# Side-chain changes in a minibinder against an Hpt domain

The target is an Hpt domain-containing protein from Pelagibacterium.

Target sequence: MASVSSLPVTEPGRPQSTVRPIDLVHLARQTLGDDALKIEVLRLFNQQIVLYFDRVRAAVDPHEISMGLHTLKGAAQGVGAFVLAETVRAAERDYTATQRLDEETLDDIAMAVNEVEAYVSALIETADAAEAMRQ

Starting binder sequence: MSEREAFLRYLESEEFRERVQQSQNLVSSIRRRVRGRGSRRAARIERLLAALVRFVFEFFEDVQERRRR

All structures and effects on binding described here are computational predictions, not measurements.

## Step 1: phenylalanine 16 to tyrosine

The binder's Phe16, in helix 2, rests on target Leu51. With tyrosine there, predicted affinity is essentially unchanged, so the starting design remains the baseline, the best design so far. The ring still meets Leu51, and the added hydroxyl finds no target partner.

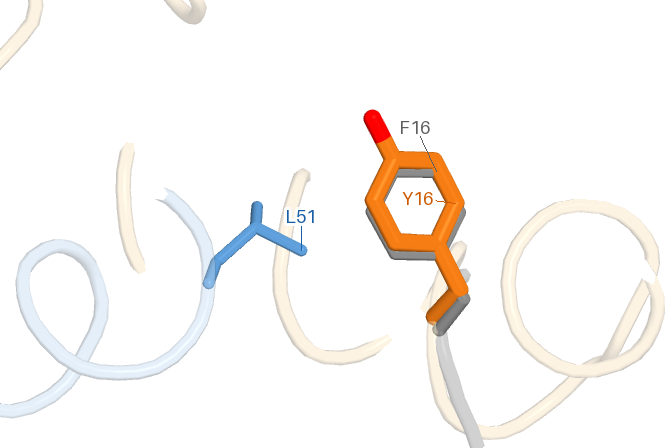
Phenylalanine 16 to tyrosine beside target Leu51, with the old side chain gray, the new one orange and target residues blue. Throughout, dashed lines are the polar contacts of just the one model drawn; the text counts only contacts that most of the models share.

## Step 2: arginine 44 to tryptophan

In binder helix 3, Arg44 lies against target Gln30, near the like charge of target Arg29. Tryptophan makes predicted binding much weaker and is discarded. It touches target Gln30 and Gly78, but binder Ile45 loses target Leu32 and Leu37. The rigid ring may disturb nearby packing enough to outweigh any relief of charge repulsion.

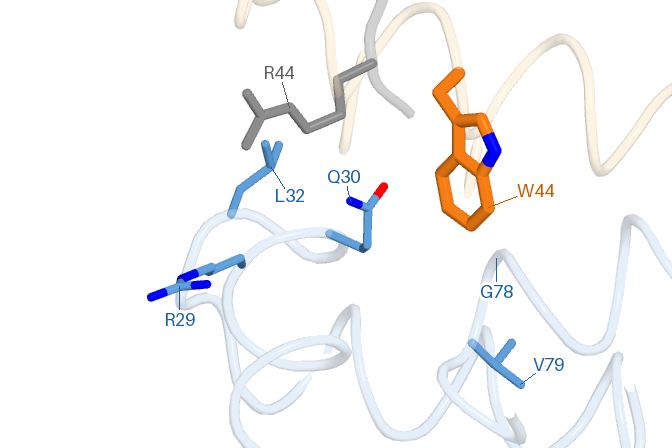
Arginine 44 to tryptophan, with target Arg29, Gln30, Leu32, Gly78 and Val79.

## Step 3: phenylalanine 7 to glutamate, arginine 41 to isoleucine, alanine 51 to valine

Phe7, in binder helix 1, covers target Leu51, Asp54, Arg55 and Ala58. In helix 3, Arg41 meets target Leu32, and Ala51 grazes the surface around target Tyr52. The modelled interaction gets weaker, and the baseline stands. Binder Glu7 retains only target Ala58, while Ile41 and Val51 behave like their predecessors. Losing hydrophobic cover at position 7 is a plausible cause, although the changes are not separated.

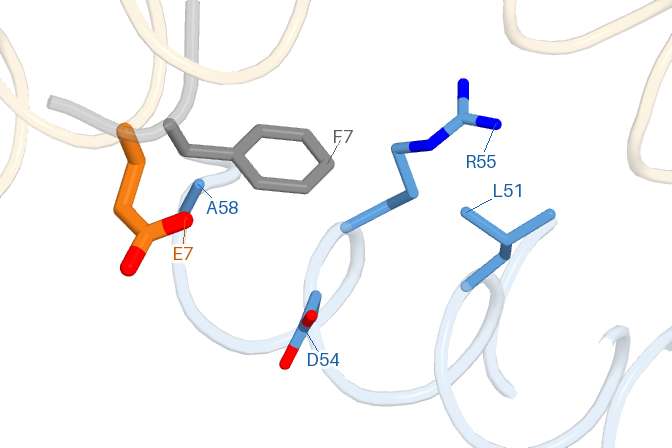
Phenylalanine 7 to glutamate, with target Leu51, Asp54, Arg55 and Ala58.

## Step 4: phenylalanine 16 to valine, arginine 33 to glutamine, leucine 48 to arginine

Binder Phe16 touches target Leu51, while Arg33, also in helix 2, contacts target Ala36 and Leu37 and forms a salt bridge with Glu40. Leu48, in helix 3, sits against target Val41 and Gly78. Predicted affinity decreases sharply, and the variant is dropped. It has no reliable docked arrangement, so burial of a charge at position 48 and loss of the salt bridge are only candidate explanations.

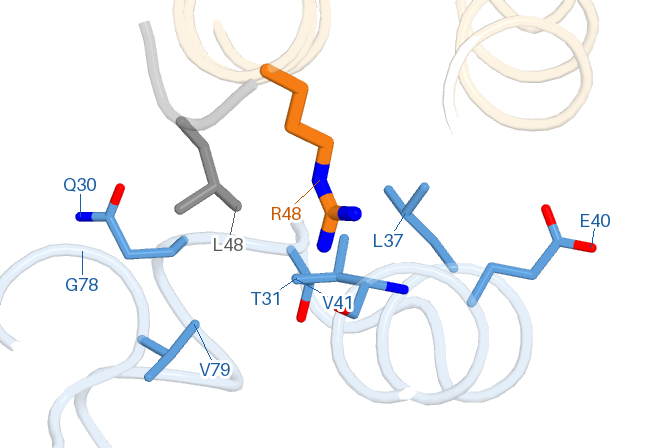
Leucine 48 to arginine, superimposed on the baseline pose, near target Leu37, Val41, Gly78 and Val79.

## Step 5: arginine 41 to methionine, phenylalanine 55 to isoleucine

Binder Arg41 contacts target Leu32, and Phe55, in helix 3, lies across target Tyr52, Arg55 and Thr71. Predicted binding holds about level, leaving the baseline in place. Both replacements keep those contacts, suggesting that neither the charge at 41 nor the ring at 55 is essential.

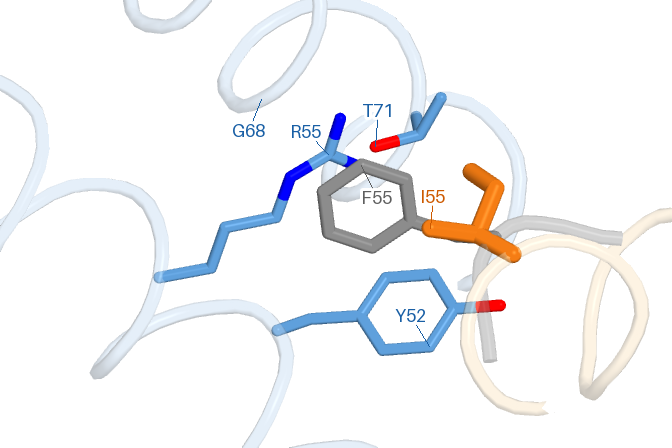
Phenylalanine 55 to isoleucine, with target Tyr52, Arg55, Gly68 and Thr71.

## Step 6: isoleucine 30 to valine, arginine 33 to alanine, phenylalanine 55 to alanine

Ile30, in binder helix 2, nestles among target Leu37, Glu40 and Val41, beside the salt bridge made by binder Arg33. Phe55 covers the patch around target Tyr52. Shortening all three is predicted to diminish binding greatly and is not adopted.

Binder Val30 reaches only target Glu40, Ala33 cannot form the salt bridge, and Ser29 loses its hydrogen bond to Glu40. Binder Ala55 still touches target Tyr52 and gains a backbone hydrogen bond with target Arg55. The damage therefore probably centres on helix 2.

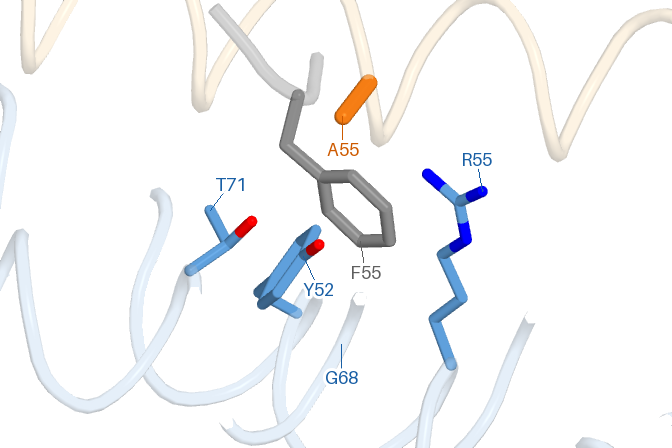
Phenylalanine 55 to alanine, with target Tyr52, Arg55, Gly68 and Thr71.

## Step 7: arginine 4 to lysine, isoleucine 30 to asparagine, arginine 37 to tryptophan

Arg4, in binder helix 1, hydrogen-bonds to the backbone of target Ala58 and touches Val60. Binder Ile30 fills the site by target Leu37 and Val41, and the loop residue Arg37 pairs with target Asp34. The modelled interaction gets far weaker, and the baseline is kept. No dependable pose emerges. Polar asparagine may suit the hydrophobic site poorly, but either other change could contribute.

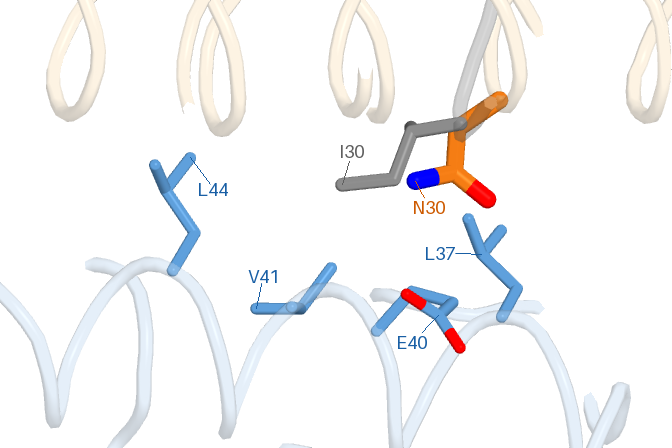
Isoleucine 30 to asparagine, with target Leu37, Glu40, Val41 and Leu44.

## Step 8: valine 56 to threonine

Val56, in binder helix 3, leans on target Gln48. Predicted affinity increases with threonine, and this design becomes the baseline. Thr56 hydrogen-bonds to target Gln48 and Tyr52, packs against Leu51, and takes over from binder Val53 a backbone hydrogen bond with Tyr52. Threonine resembles valine in shape, so the gain likely comes from placing a hydroxyl among polar partners without adding bulk.

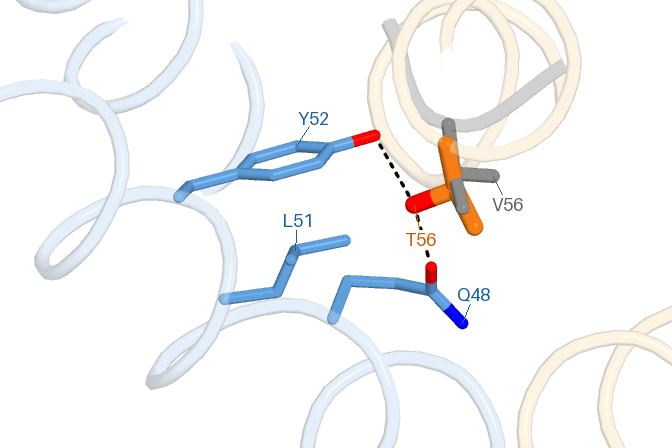
Valine 56 to threonine, with target Gln48, Leu51 and Tyr52.

## Step 9: phenylalanine 16 to valine, arginine 37 to alanine, phenylalanine 55 to arginine

Binder Phe16 meets target Leu51, Arg37 pairs with target Asp34, and Phe55 now contacts target Tyr52, Met67 and Thr71. Predicted binding is weaker, so these changes are set aside. Val16 keeps its contact, Ala37 has no stable partner, and the binder's new Arg55 touches only target Met67. A positive charge near the target's own Arg55 may be unfavorable, though this step cannot single it out.

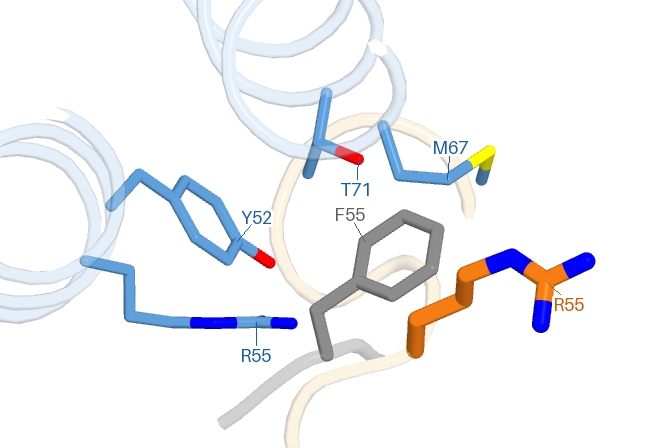
Phenylalanine 55 to arginine, with target Tyr52, Arg55, Met67 and Thr71.

## Step 10: arginine 19 to histidine, phenylalanine 55 to glycine

Arg19, in binder helix 2, lies along target Gln47, and Phe55 spans target Tyr52, Met67 and Thr71. The pair is predicted to boost binding and enters the baseline. His19 keeps the Gln47 contact and adds a hydrogen bond to its backbone, although binder Gln22 loses its own bond to that residue. Gly55 makes a backbone hydrogen bond with target Tyr52. These new bonds may outweigh the lost ring packing, but neither change can be credited alone.

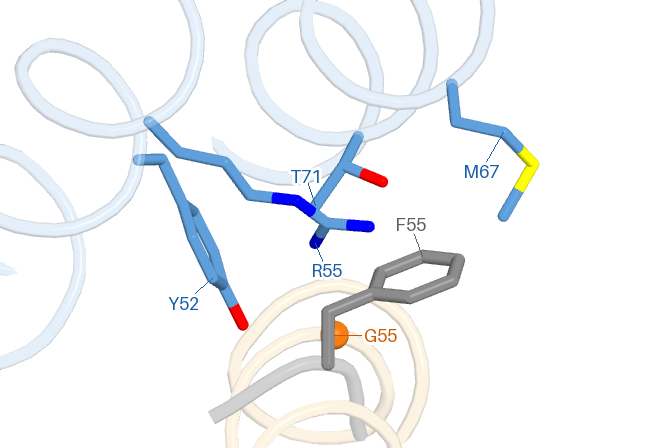
Phenylalanine 55 to glycine, with target Tyr52, Arg55, Met67 and Thr71.

## Step 11: glutamate 3, phenylalanine 7 and phenylalanine 59 to leucine

In binder helix 1, Glu3 forms a salt bridge with target Arg57, and Phe7 covers target Leu51, Asp54, Arg55 and Ala58. Phe59, in helix 3, touches target Arg55. The modelled interaction gets stronger, and all three leucines are carried forward.

Leu3 contacts target Arg57 and Ala58, Leu7 retains target Arg55 and Ala58, and Leu59 reaches target Leu51 as well as Arg55. Together they may fit better against this patch, where the arginines' aliphatic stems offer nonpolar surface.

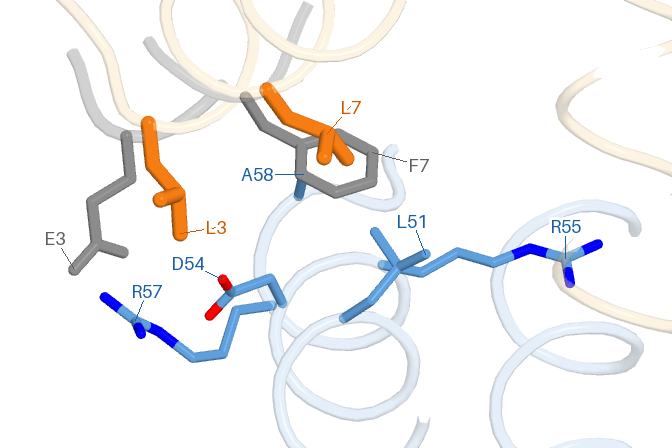
Phenylalanine 7 and glutamate 3 to leucine, with target Leu51, Asp54, Arg55, Arg57 and Ala58.

## Step 12: serine 29 to threonine

Ser29, in binder helix 2, hydrogen-bonds to target Glu40. Threonine leaves predicted affinity about the same and is not retained. It only brushes Glu40, which suggests that this bond contributes little.

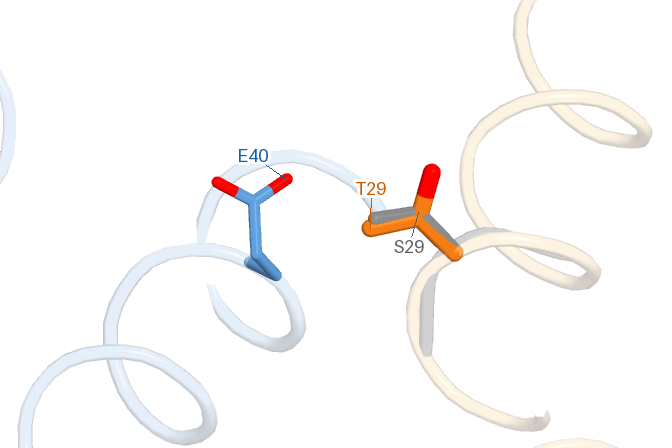
Serine 29 to threonine beside target Glu40.

## Step 13: leucine 26 to tryptophan, valine 27 to asparagine, leucine 59 to phenylalanine

Binder Leu26 and Val27, in helix 2, both contact target Leu44, with Leu26 also touching Arg43. Leu59 meets target Leu51 and Arg55. Predicted binding is much weaker, and the baseline stays. Trp26 extends to target Gln47, whose backbone bond with binder His19 disappears. Asn27 loses target Leu44, and Phe59 loses target Leu51. Crowding and reduced hydrophobic contact may both contribute.

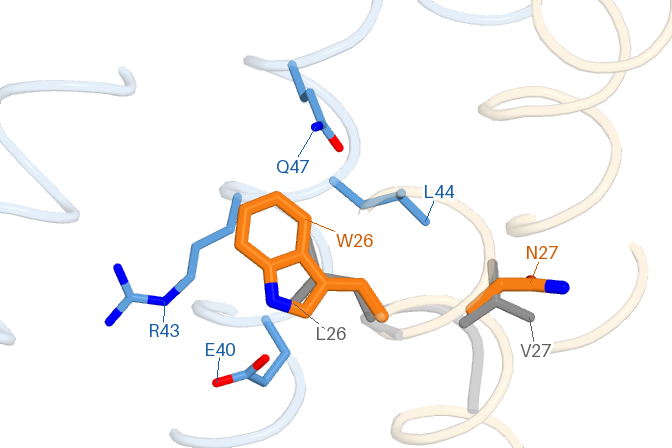
Leucine 26 to tryptophan and valine 27 to asparagine, with target Glu40, Arg43, Leu44 and Gln47.

## Step 14: glutamine 22 to glutamate, arginine 37 to serine

Gln22, in binder helix 2, now only skims target Gln47, while Arg37 pairs with target Asp34. The modelled interaction is about as strong as before, and neither change is kept. Glu22 remains marginal and Ser37 has no lasting target contact. The loop's salt bridge thus appears dispensable, and its loss probably does not explain steps 7 and 9.

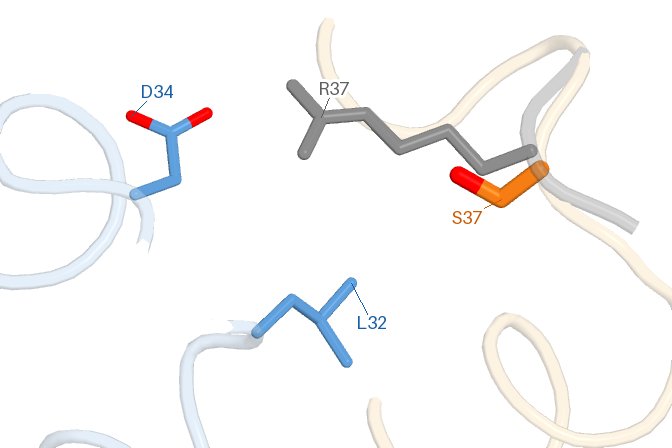
Arginine 37 to serine, with target Leu32 and Asp34.

## Step 15: valine 34 to proline, arginine 44 to methionine

Val34, late in binder helix 2, touches target Leu37. Arg44 contacts target Gln30 and now hydrogen-bonds to the backbone of target Arg29. Predicted affinity decreases steeply, and the pair is rejected. Pro34 loses its contact, and Met44 touches Arg29 and Gln30 without the hydrogen bond. Farther away, binder His19 loses its bonds to target Gln47 and Gln48. Proline may distort the helix, although step 2 suggests that replacing Arg44 is itself costly.

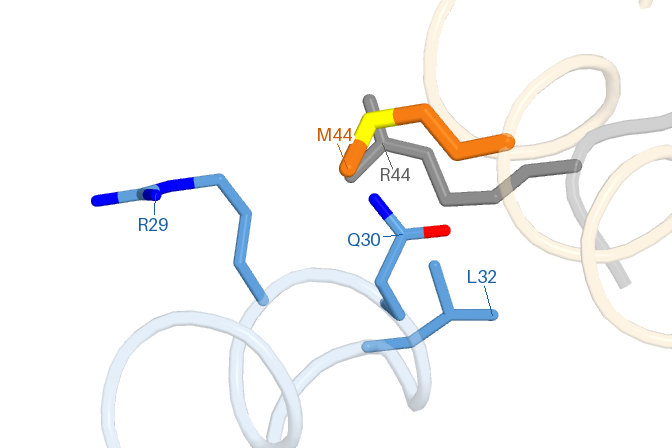
Arginine 44 to methionine, with target Arg29, Gln30 and Leu32.

## Step 16: leucine 7 to isoleucine, histidine 19 to tyrosine, leucine 52 to valine

Binder Leu7 contacts target Arg55 and Ala58, while His19 bonds to target Gln47 and Gln48 and touches Leu51. Leu52, in helix 3, sits among target Leu44, Phe45 and Ala75. The combination is predicted to diminish binding markedly and is not kept. Ile7 touches only target Asp54 and Val52 no longer reaches target Ala75, whereas Tyr19 gains contacts with target Gln48. Poorer packing by the two β-branched residues may outweigh that gain.

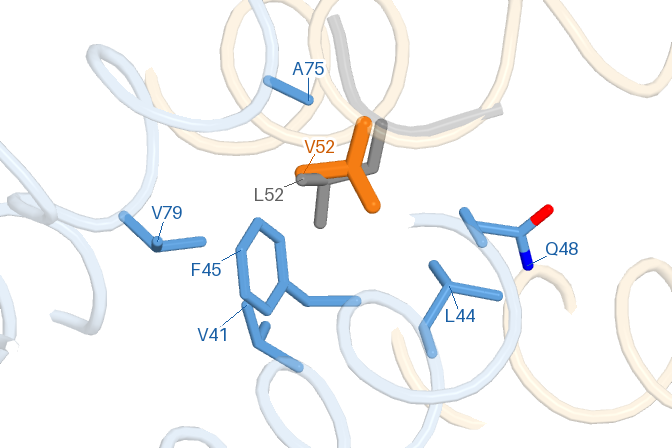
Leucine 52 to valine, with target Val41, Leu44, Phe45, Gln48, Ala75 and Val79.

## The resulting design

The best design is the baseline from step 11, which carries Leu3, Leu7, His19, Gly55, Thr56 and Leu59. Its interface is modelled with confidence, and its predicted binding is far stronger than that of the starting design.

Final binder sequence: MSLREALLRYLESEEFREHVQQSQNLVSSIRRRVRGRGSRRAARIERLLAALVRGTFELFEDVQERRRR

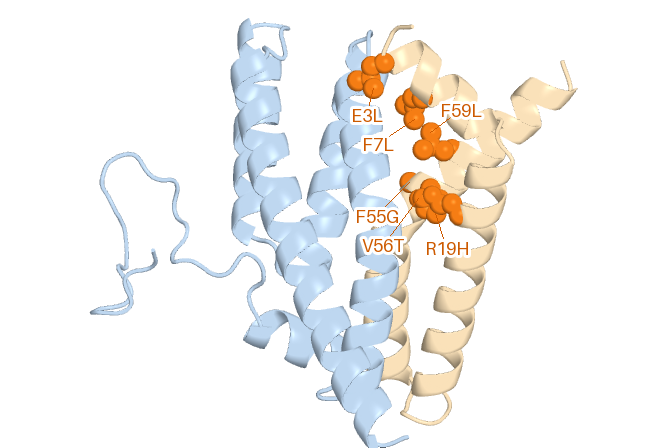
The final complex, with the target pale blue, the binder pale orange and side chains that differ from the start as orange spheres.

## What the target wants from a binder

The predictions favor aliphatic side chains at binder positions 26, 27, 30, 34, 48 and 52, covering target Leu37, Val41, Leu44, Phe45 and Ala75. They also favor leucines at 3, 7 and 59, against the stretch from target Leu51 to Ala58.

Around target Gln47, Gln48 and Tyr52, they favor compact hydrogen-bonding residues: Thr56 most clearly, and His19 in combination with Gly55. Binder Arg44, beside target Gln30, appears worth keeping, as does Arg33, which pairs with target Glu40. Positions 22, 29, 37 and 41 seem more tolerant.

Tryptophan at 44 is predicted to be strongly unfavorable. Less certainly, because these changes come in groups, the predictions argue against polar or charged residues at 7, 27, 30 and 48, shorter side chains at 30 and 52, isoleucine at 7, tryptophan at 26, proline at 34 and arginine at 55.